Student: The target is a bacterial molybdate ABC transporter substrate-binding protein: MNLSKPVLFICALLLSLSAHAEKITIAAAADLKFAMDEIVTTFKKTNPADELDVVYGSSGNFNTQIQQGAPYDLFFSADIGFARELFKNGLAASDVMPYAVGRIVLWSASHDATKMNLDSLSDPKITRIAIANPKHAPYGRRAEEALRAAGLWDKLAPKLVYGENIAQTAQFVQTGNAQVGIVALSLAVNPELANKGGYWLIPDKLHAPLEQGFVVTKRAAGNGLAKKFADYMGSKPARAVMTKYGFVLPGDVASK

The starting minibinder is: MLFIVTFEIKDKKVDEERAKELGLSEDQIERIKVSVRVQEGPEDPLEMKNKKGELYELIFKKI

Here is the predicted structure of the unmutated complex.
Amino acid sequence: MNLSKPVLFICALLLSLSAHAEKITIAAAADLKFAMDEIVTTFKKTNPADELDVVYGSSGNFNTQIQQGAPYDLFFSADIGFARELFKNGLAASDVMPYAVGRIVLWSASHDATKMNLDSLSDPKITRIAIANPKHAPYGRRAEEALRAAGLWDKLAPKLVYGENIAQTAQFVQTGNAQVGIVALSLAVNPELANKGGYWLIPDKLHAPLEQGFVVTKRAAGNGLAKKFADYMGSKPARAVMTKYGFVLPGDVASK
Amino acid sequence: MLFIVTFEIKDKKVDEERAKELGLSEDQIERIKVSVRVQEGPEDPLEMKNKKGELYELIFKKI
């Protein structure tokens, strides 16, 4: 035995700490539902003792909750402005990290959306149109912007059905609760959901860009798992998953 | 095993003692309380593991 008892005790303690499960909870924009689930699954293959819970919702609601003390460790915002608000208010422990630019589409389970445009929504046979709630969902605000730019917002108001986040909005379309919806491109191109009526890409000139960013929150400043997962989002495997689910990565990140 | 539990939301509150009895952590309870206070509850049912590793689906119903 080449080690004294004190050194052996320190080594055993360090091994115990490194084997200790850590836990984070991630507040994630709902357009990440499939991509983030897959990223977390892949991450846990090399980190099997760690626990990562993901809660999906609208980024405006998460911003309000975190401002009010909700204990989330990372926040992935579909509107980078919400992550910047946390940083400005001293509620971030990292810089704001851009991770994608989102796009919106017309999507339907029952209509051939590839043959539609925004004016198609005025058809009296289309009685329910899903959008995310523009009061707090970034995809909802961009849907409102596009409809206003097309001069359709007031005309279509009686037809609007609101999802509380973009994943719920997509579900309304998939289940027929709405005949057509304005949803995230990332959800419409999901390999398991693709070709259900196709989609029509809404011209990006009709709305402000959906620049997306994340932060590690202030409460997670000393959380090694939160830092490790934040770093993992820049890794080749994580970027491959993001691209698989239709996210457009920032130019410098996409070139790697 | 998945356990399905319904929480009622009344006057922007939920039964915190029931949440403790299910073994939810203090952080899990605080997330629920904040969401109920600021937006009348979570947007979707929540799947989460309690402190014993038991998997729950929590459904929130405004009354």

All structures and binding effects here come from computation rather than measurement.

In the first trial, does mutating binder Glu43 to Arg enhance affinity?

Tutor: No, predicted affinity is greatly diminished. Glu43 rests against target Gly57 and Glu164 and hydrogen-bonds with Ser58, Asn61, Asn165 and Gln168. With arginine, the binder shifts, and this position makes only a backbone hydrogen bond to target Glu164. A long, positive donor probably cannot replace a carboxylate that accepts hydrogen bonds.

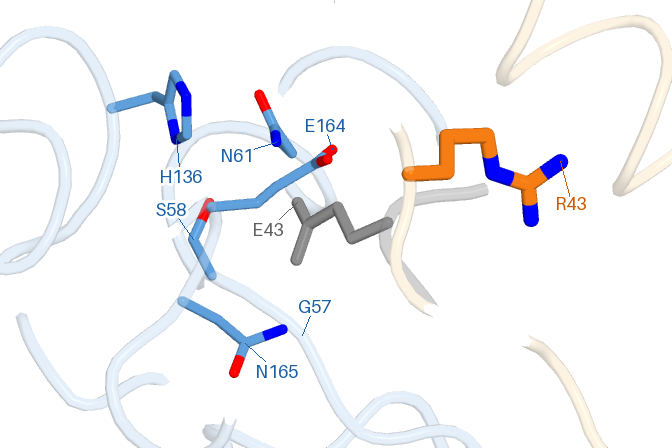
Glu43 to Arg, with the old side chain gray, the new one orange, and target residues including Ser58, Asn61 and Glu164 blue. Here and below, any dashes link polar atoms that lie close in one sampled model; the description keeps to bonds found in a majority of the models.

Student: Imagine the starting design with only Ser35 to Ala. How would its affinity compare?

Tutor: Predicted affinity is higher, so Ala35 is carried forward. Both residues only graze target Gln65, leaving the gain unexplained by contacts. Alanine may stabilize the binder helix it occupies.

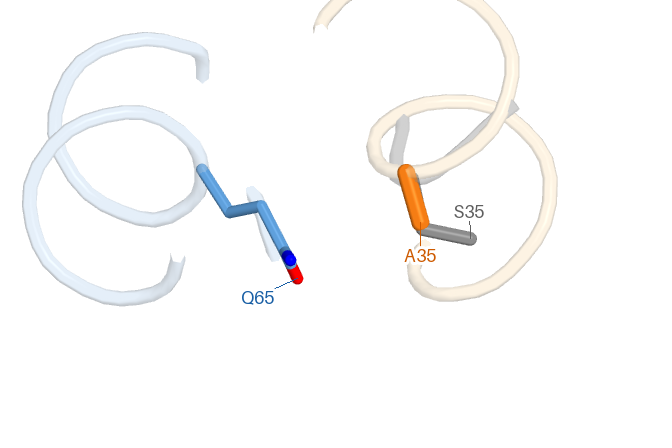
Ser35 to Ala, beside target Gln65.

Student: Could Val38 to Ser with Glu43 to Lys boost binding over the best design so far?

Tutor: No, predicted binding falls sharply. Val38, on that same helix, lies against target Thr64 and Gln68, while Glu43 supplies its hydrogen bonds from a strand. The variant has no reliable placement on the target, and this trial cannot apportion the blame.

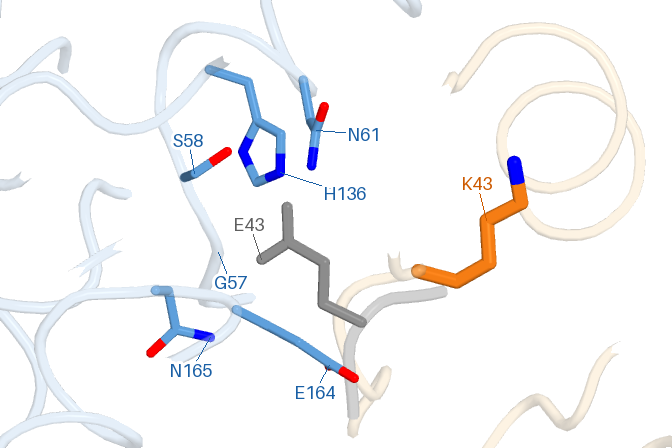
Glu43 to Lys, with target Ser58, Asn61 and Asn165.

Student: Does the Asp27 to Thr variant show enhanced affinity?

Tutor: No, computed affinity is much diminished. Asp27 touches target Pro71 and forms a salt bridge with target Arg219. Threonine yields no dependable complex, perhaps because it lacks the charge and suits a helix poorly.

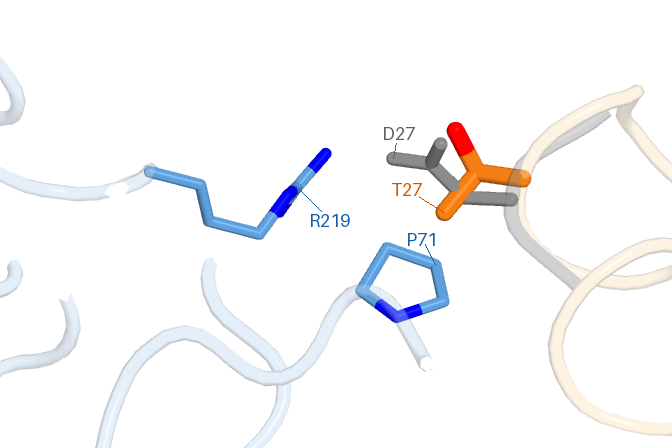
Asp27 to Thr, overlaid on the earlier pose, with target Pro71 and Arg219.

Student: Suppose Glu43 to Lys is the only mutation. How does affinity compare?

Tutor: It is predicted to be far lower, with no convincing bound arrangement. Like arginine, lysine reverses the charge and presumably cannot reproduce glutamate's bonds to target Ser58, Asn61 and Asn165.

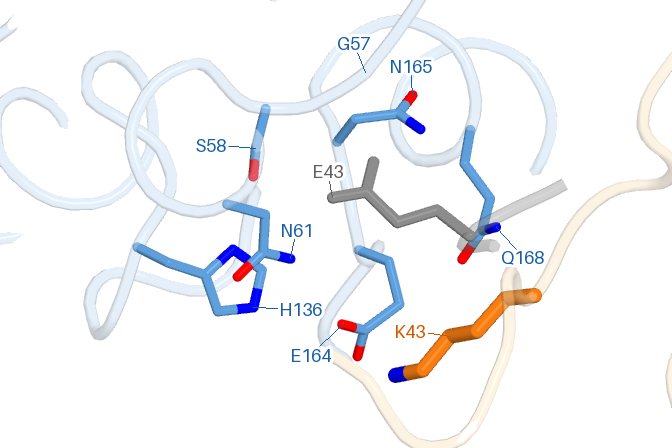
Glu43 to Lys, overlaid on the earlier pose, with target Ser58, Asn61 and Asn165.

Student: Could Val38 to Ser alone strengthen binding?

Tutor: No, modelled binding weakens greatly, and the binder's position becomes uncertain. Small, polar serine probably cannot cover target Thr64 and Gln68 as valine does. Either mutation from the earlier pair is therefore damaging by itself.

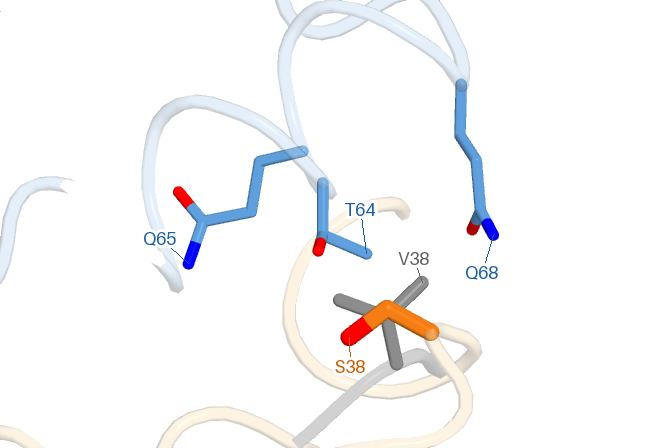
Val38 to Ser, with target Thr64, Gln65 and Gln68.

Student: Does Asp27 to Val with Glu43 to Asn enhance affinity?

Tutor: No, predicted affinity drops steeply, with no trustworthy structure to inspect. The binder gives up the carboxylate paired with target Arg219 and the one bonded to Ser58, Asn61 and Asn165. Either loss could matter.

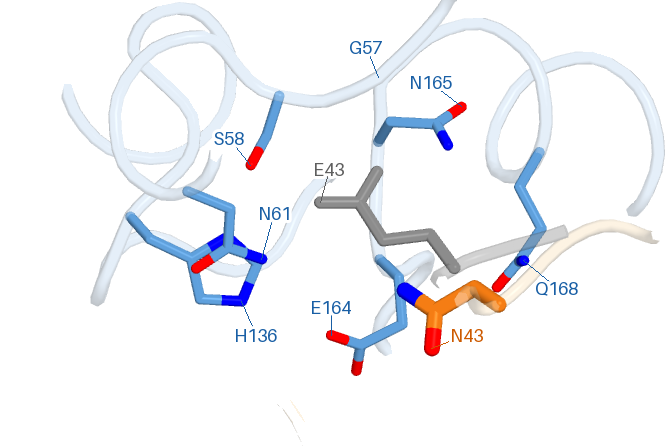
Glu43 to Asn, overlaid on the earlier pose, with target Ser58, Asn61 and Asn165.

Student: Picture the best design so far with Arg37 to Tyr. How would it compare?

Tutor: Expected affinity is much lower. Arg37 reaches from the helix to hydrogen-bond with the backbone of target Gln68. A rigid ring may be unable to do that, though the variant cannot be placed reliably.

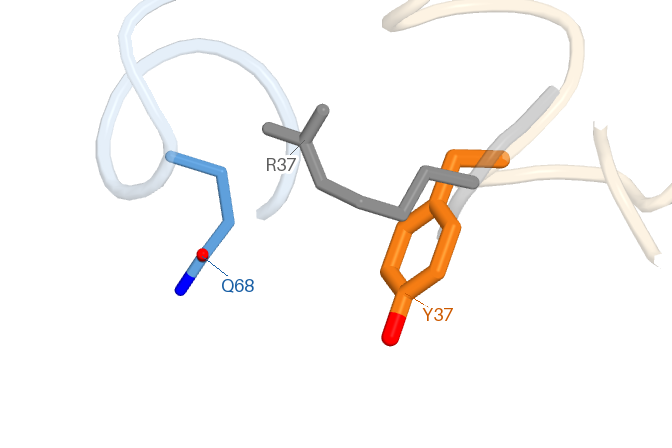
Arg37 to Tyr, overlaid on the earlier pose, with target Gln68.

Student: Could Asp27 to Lys with Glu43 to Tyr boost binding?

Tutor: No, computed binding is greatly reduced, and no clear complex emerges. Lysine might repel target Arg219, Asp27's partner, while tyrosine might crowd Glu43's polar site. Their effects cannot be separated here.

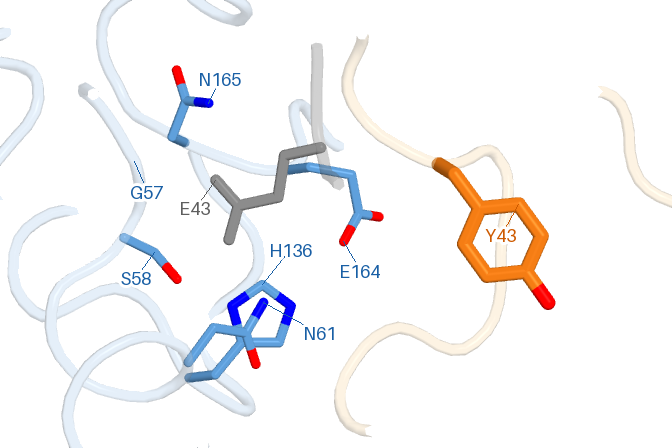
Glu43 to Tyr, overlaid on the earlier pose, with target Ser58, Asn61 and Asn165.

Student: Does Arg31 to Gln improve affinity?

Tutor: No, predicted affinity is far weaker. From the helix, Arg31 lies against target Thr25, Pro71 and Tyr72 and hydrogen-bonds to Pro71's backbone. Glutamine leaves the docking unresolved, possibly because it offers this patch too little nonpolar surface.

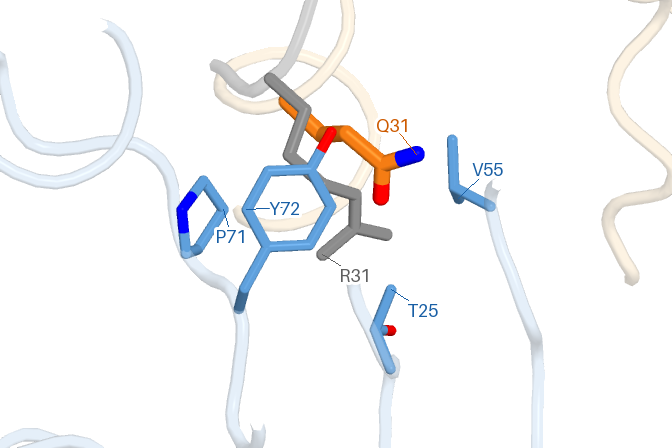
Arg31 to Gln, with target Thr25, Pro71 and Tyr72.

Student: Imagine only Glu43 to Asn. Where does affinity land?

Tutor: Far lower, by prediction. Glutamate's hydrogen bonds vanish, and asparagine merely brushes target Glu164. The binder shifts: its Ala35 and Pro42 now meet target Gln65 and Glu164, respectively, but its Gln39 loses target Asn61 and Gln65, and its Asp44 loses target Gln168. Polarity alone seems insufficient without glutamate's reach or charge.

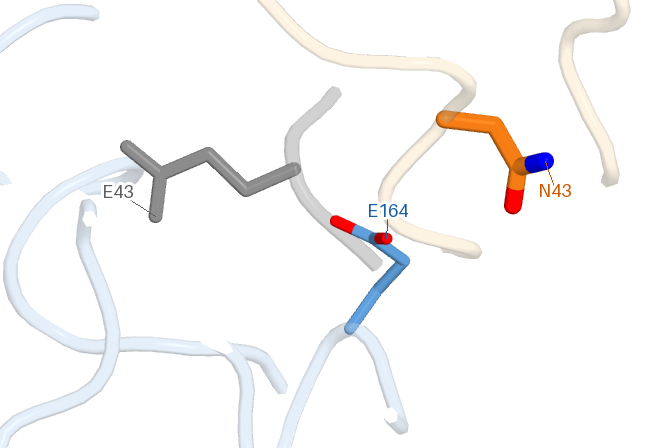
Glu43 to Asn, with the old binder overlaid on the new pose, beside target Glu164.

Student: Could Arg31 to Ile with Glu40 to Asp strengthen binding?

Tutor: Yes, predicted binding improves, and both mutations are kept. Ile31 still covers target Pro71 and Tyr72, without arginine's hydrogen bond or Thr25 contact, suggesting that nonpolar packing suffices. In a binder loop, Asp40 forms a salt bridge with target Lys135, whereas Glu40 had no consistent partner.

The binder also moves, bringing its Ala35, Pro45 and Leu46 against target Gln65, Glu164 and Val55, respectively. Its Asp27 loses target Arg219, and its Gln39 loses target Asn61 and Gln65. Neither mutation can take sole credit.

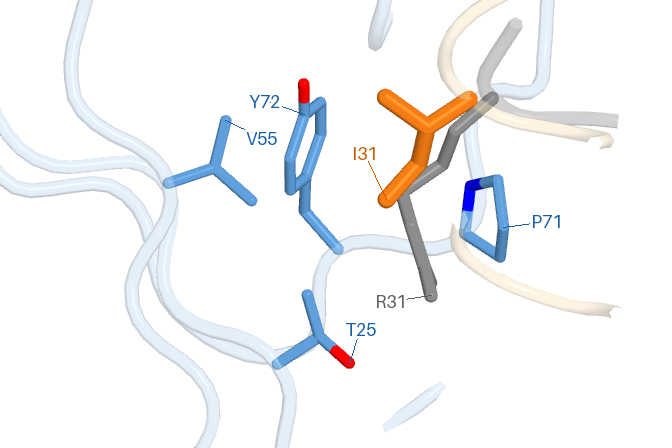
Arg31 to Ile, with target Thr25, Pro71 and Tyr72.

Student: Does Val34 to Ile with Glu43 to Arg enhance affinity over that design?

Tutor: No, modelled affinity is greatly diminished. Ile34 keeps valine's contacts with target Gln65 and Ala70 but loses Gln68. Arg43 gives up glutamate's hydrogen bond to target Gln168 and hardly reaches Glu164. Binder Val38 also loses target Gln65, and binder Asp40 its salt bridge. Arginine's earlier result makes it a suspect, but Ile34 may contribute.

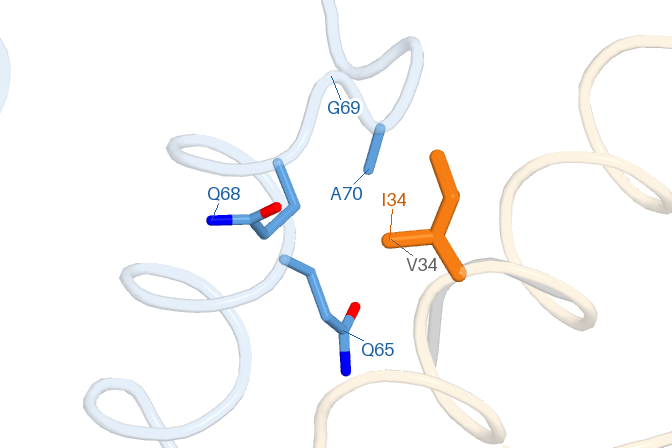
Val34 to Ile, with target Gln65, Gln68 and Ala70.

Student: Consider Ile31 to Ala with Val38 to Thr. How would affinity compare?

Tutor: It is predicted to be much lower, without a credible bound structure. Alanine shortens the side chain covering target Pro71 and Tyr72, while threonine adds a hydroxyl where valine meets target Thr64, Gln65 and Gln68. Both plausibly erode nonpolar packing.

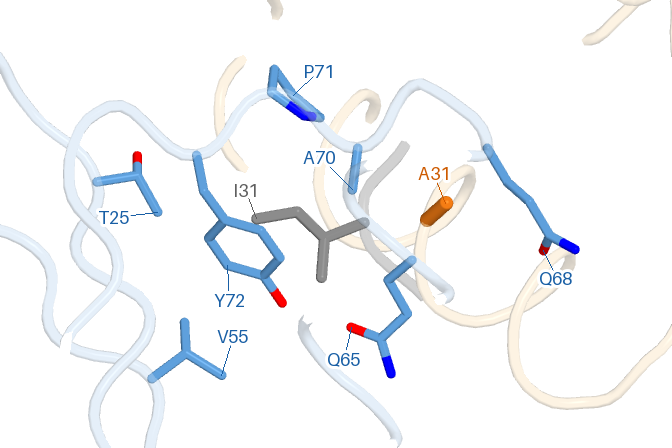
Ile31 to Ala, with target Pro71, Tyr72 and nearby residues.

Student: Could Pro45 to Val boost binding?

Tutor: Yes, computed binding is stronger, and Val45 is carried forward. It retains proline's contact with target Glu164 and backbone hydrogen bond to Asn165, and adds packing against target Gln168. Binder Glu43 also settles against target Glu164. Branched valine probably suits both this surface and its own strand better.

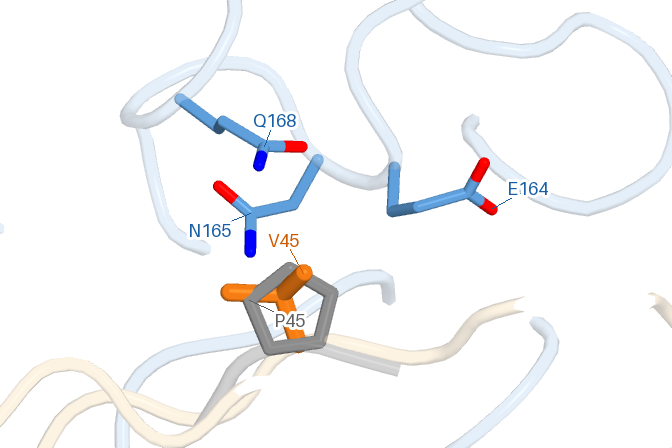
Pro45 to Val, with target Glu164, Asn165 and Gln168.

Student: Does the Glu47 to Phe variant show enhanced affinity?

Tutor: No, predicted affinity is comparable, so Glu47 stays. Phenylalanine trades packing and a salt bridge with target Lys33 for contacts with target Tyr56, Ala167 and Gln168, preserving the backbone hydrogen bond to Tyr56. Binder Leu55 picks up target Lys33, while binder Asp44 loses its bond to target Gln65. Gains and losses appear to cancel.

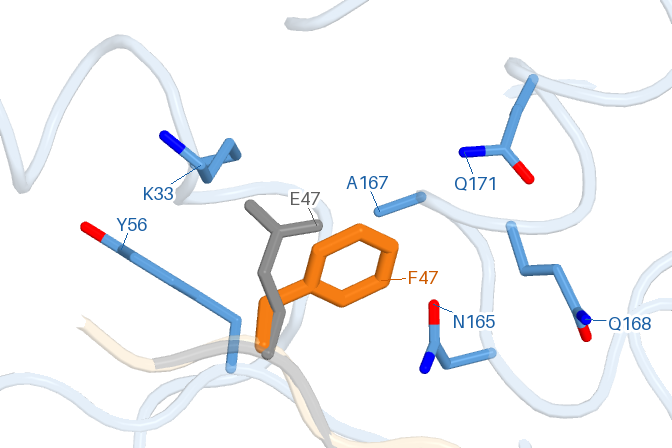
Glu47 to Phe, with target Lys33, Tyr56, Ala167 and Gln168.

Student: Which design ranks best overall?

Tutor: The one combining Arg31 to Ile, Ser35 to Ala, Glu40 to Asp and Pro45 to Val. Its interface is confidently modelled, and its predicted binding is far better than the starting design's. Its sequence is: MLFIVTFEIKDKKVDEERAKELGLSEDQIEIIKVAVRVQDGPEDVLEMKNKKGELYELIFKKI

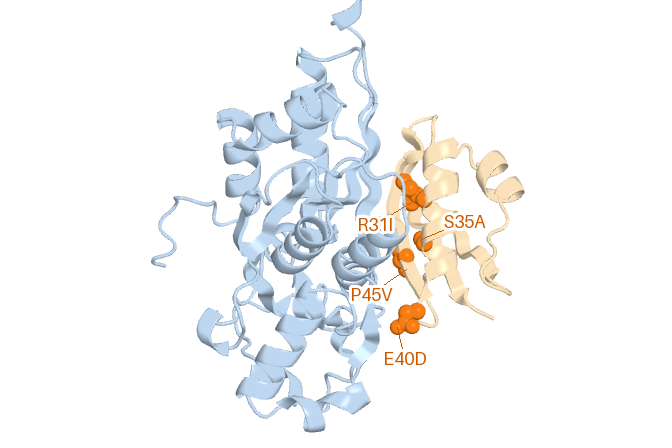
The final complex, with the target pale blue, the binder pale orange, and side chains that differ from the start as orange spheres.

Student: What does this target want from a binder?

Tutor: The predictions favor a nonpolar helix face: Ile31 against target Pro71 and Tyr72, and Val34, Ala35 and Val38 over the target patch formed by Thr64, Gln65, Gln68 and Ala70. On the binder strand, they favor valine at 45, against target Glu164 and Gln168. Beside it, binder Asp44 hydrogen-bonds to target Asn61 and Gln65, and binder Leu46 covers target Val55 and Phe62, though neither is varied. Position 47 bonds through its backbone and accepts glutamate or phenylalanine.

They also favor keeping binder Asp27, which ends up paired with target Lys23, along with binder Arg37 and Glu43. The final contacts explain those last two poorly: Arg37 has no steady partner, and Glu43 lies near the like-charged target Glu164. The predictions argue against threonine at 27, glutamine at 31, tyrosine at 37, serine at 38, and asparagine or a positive charge at 43.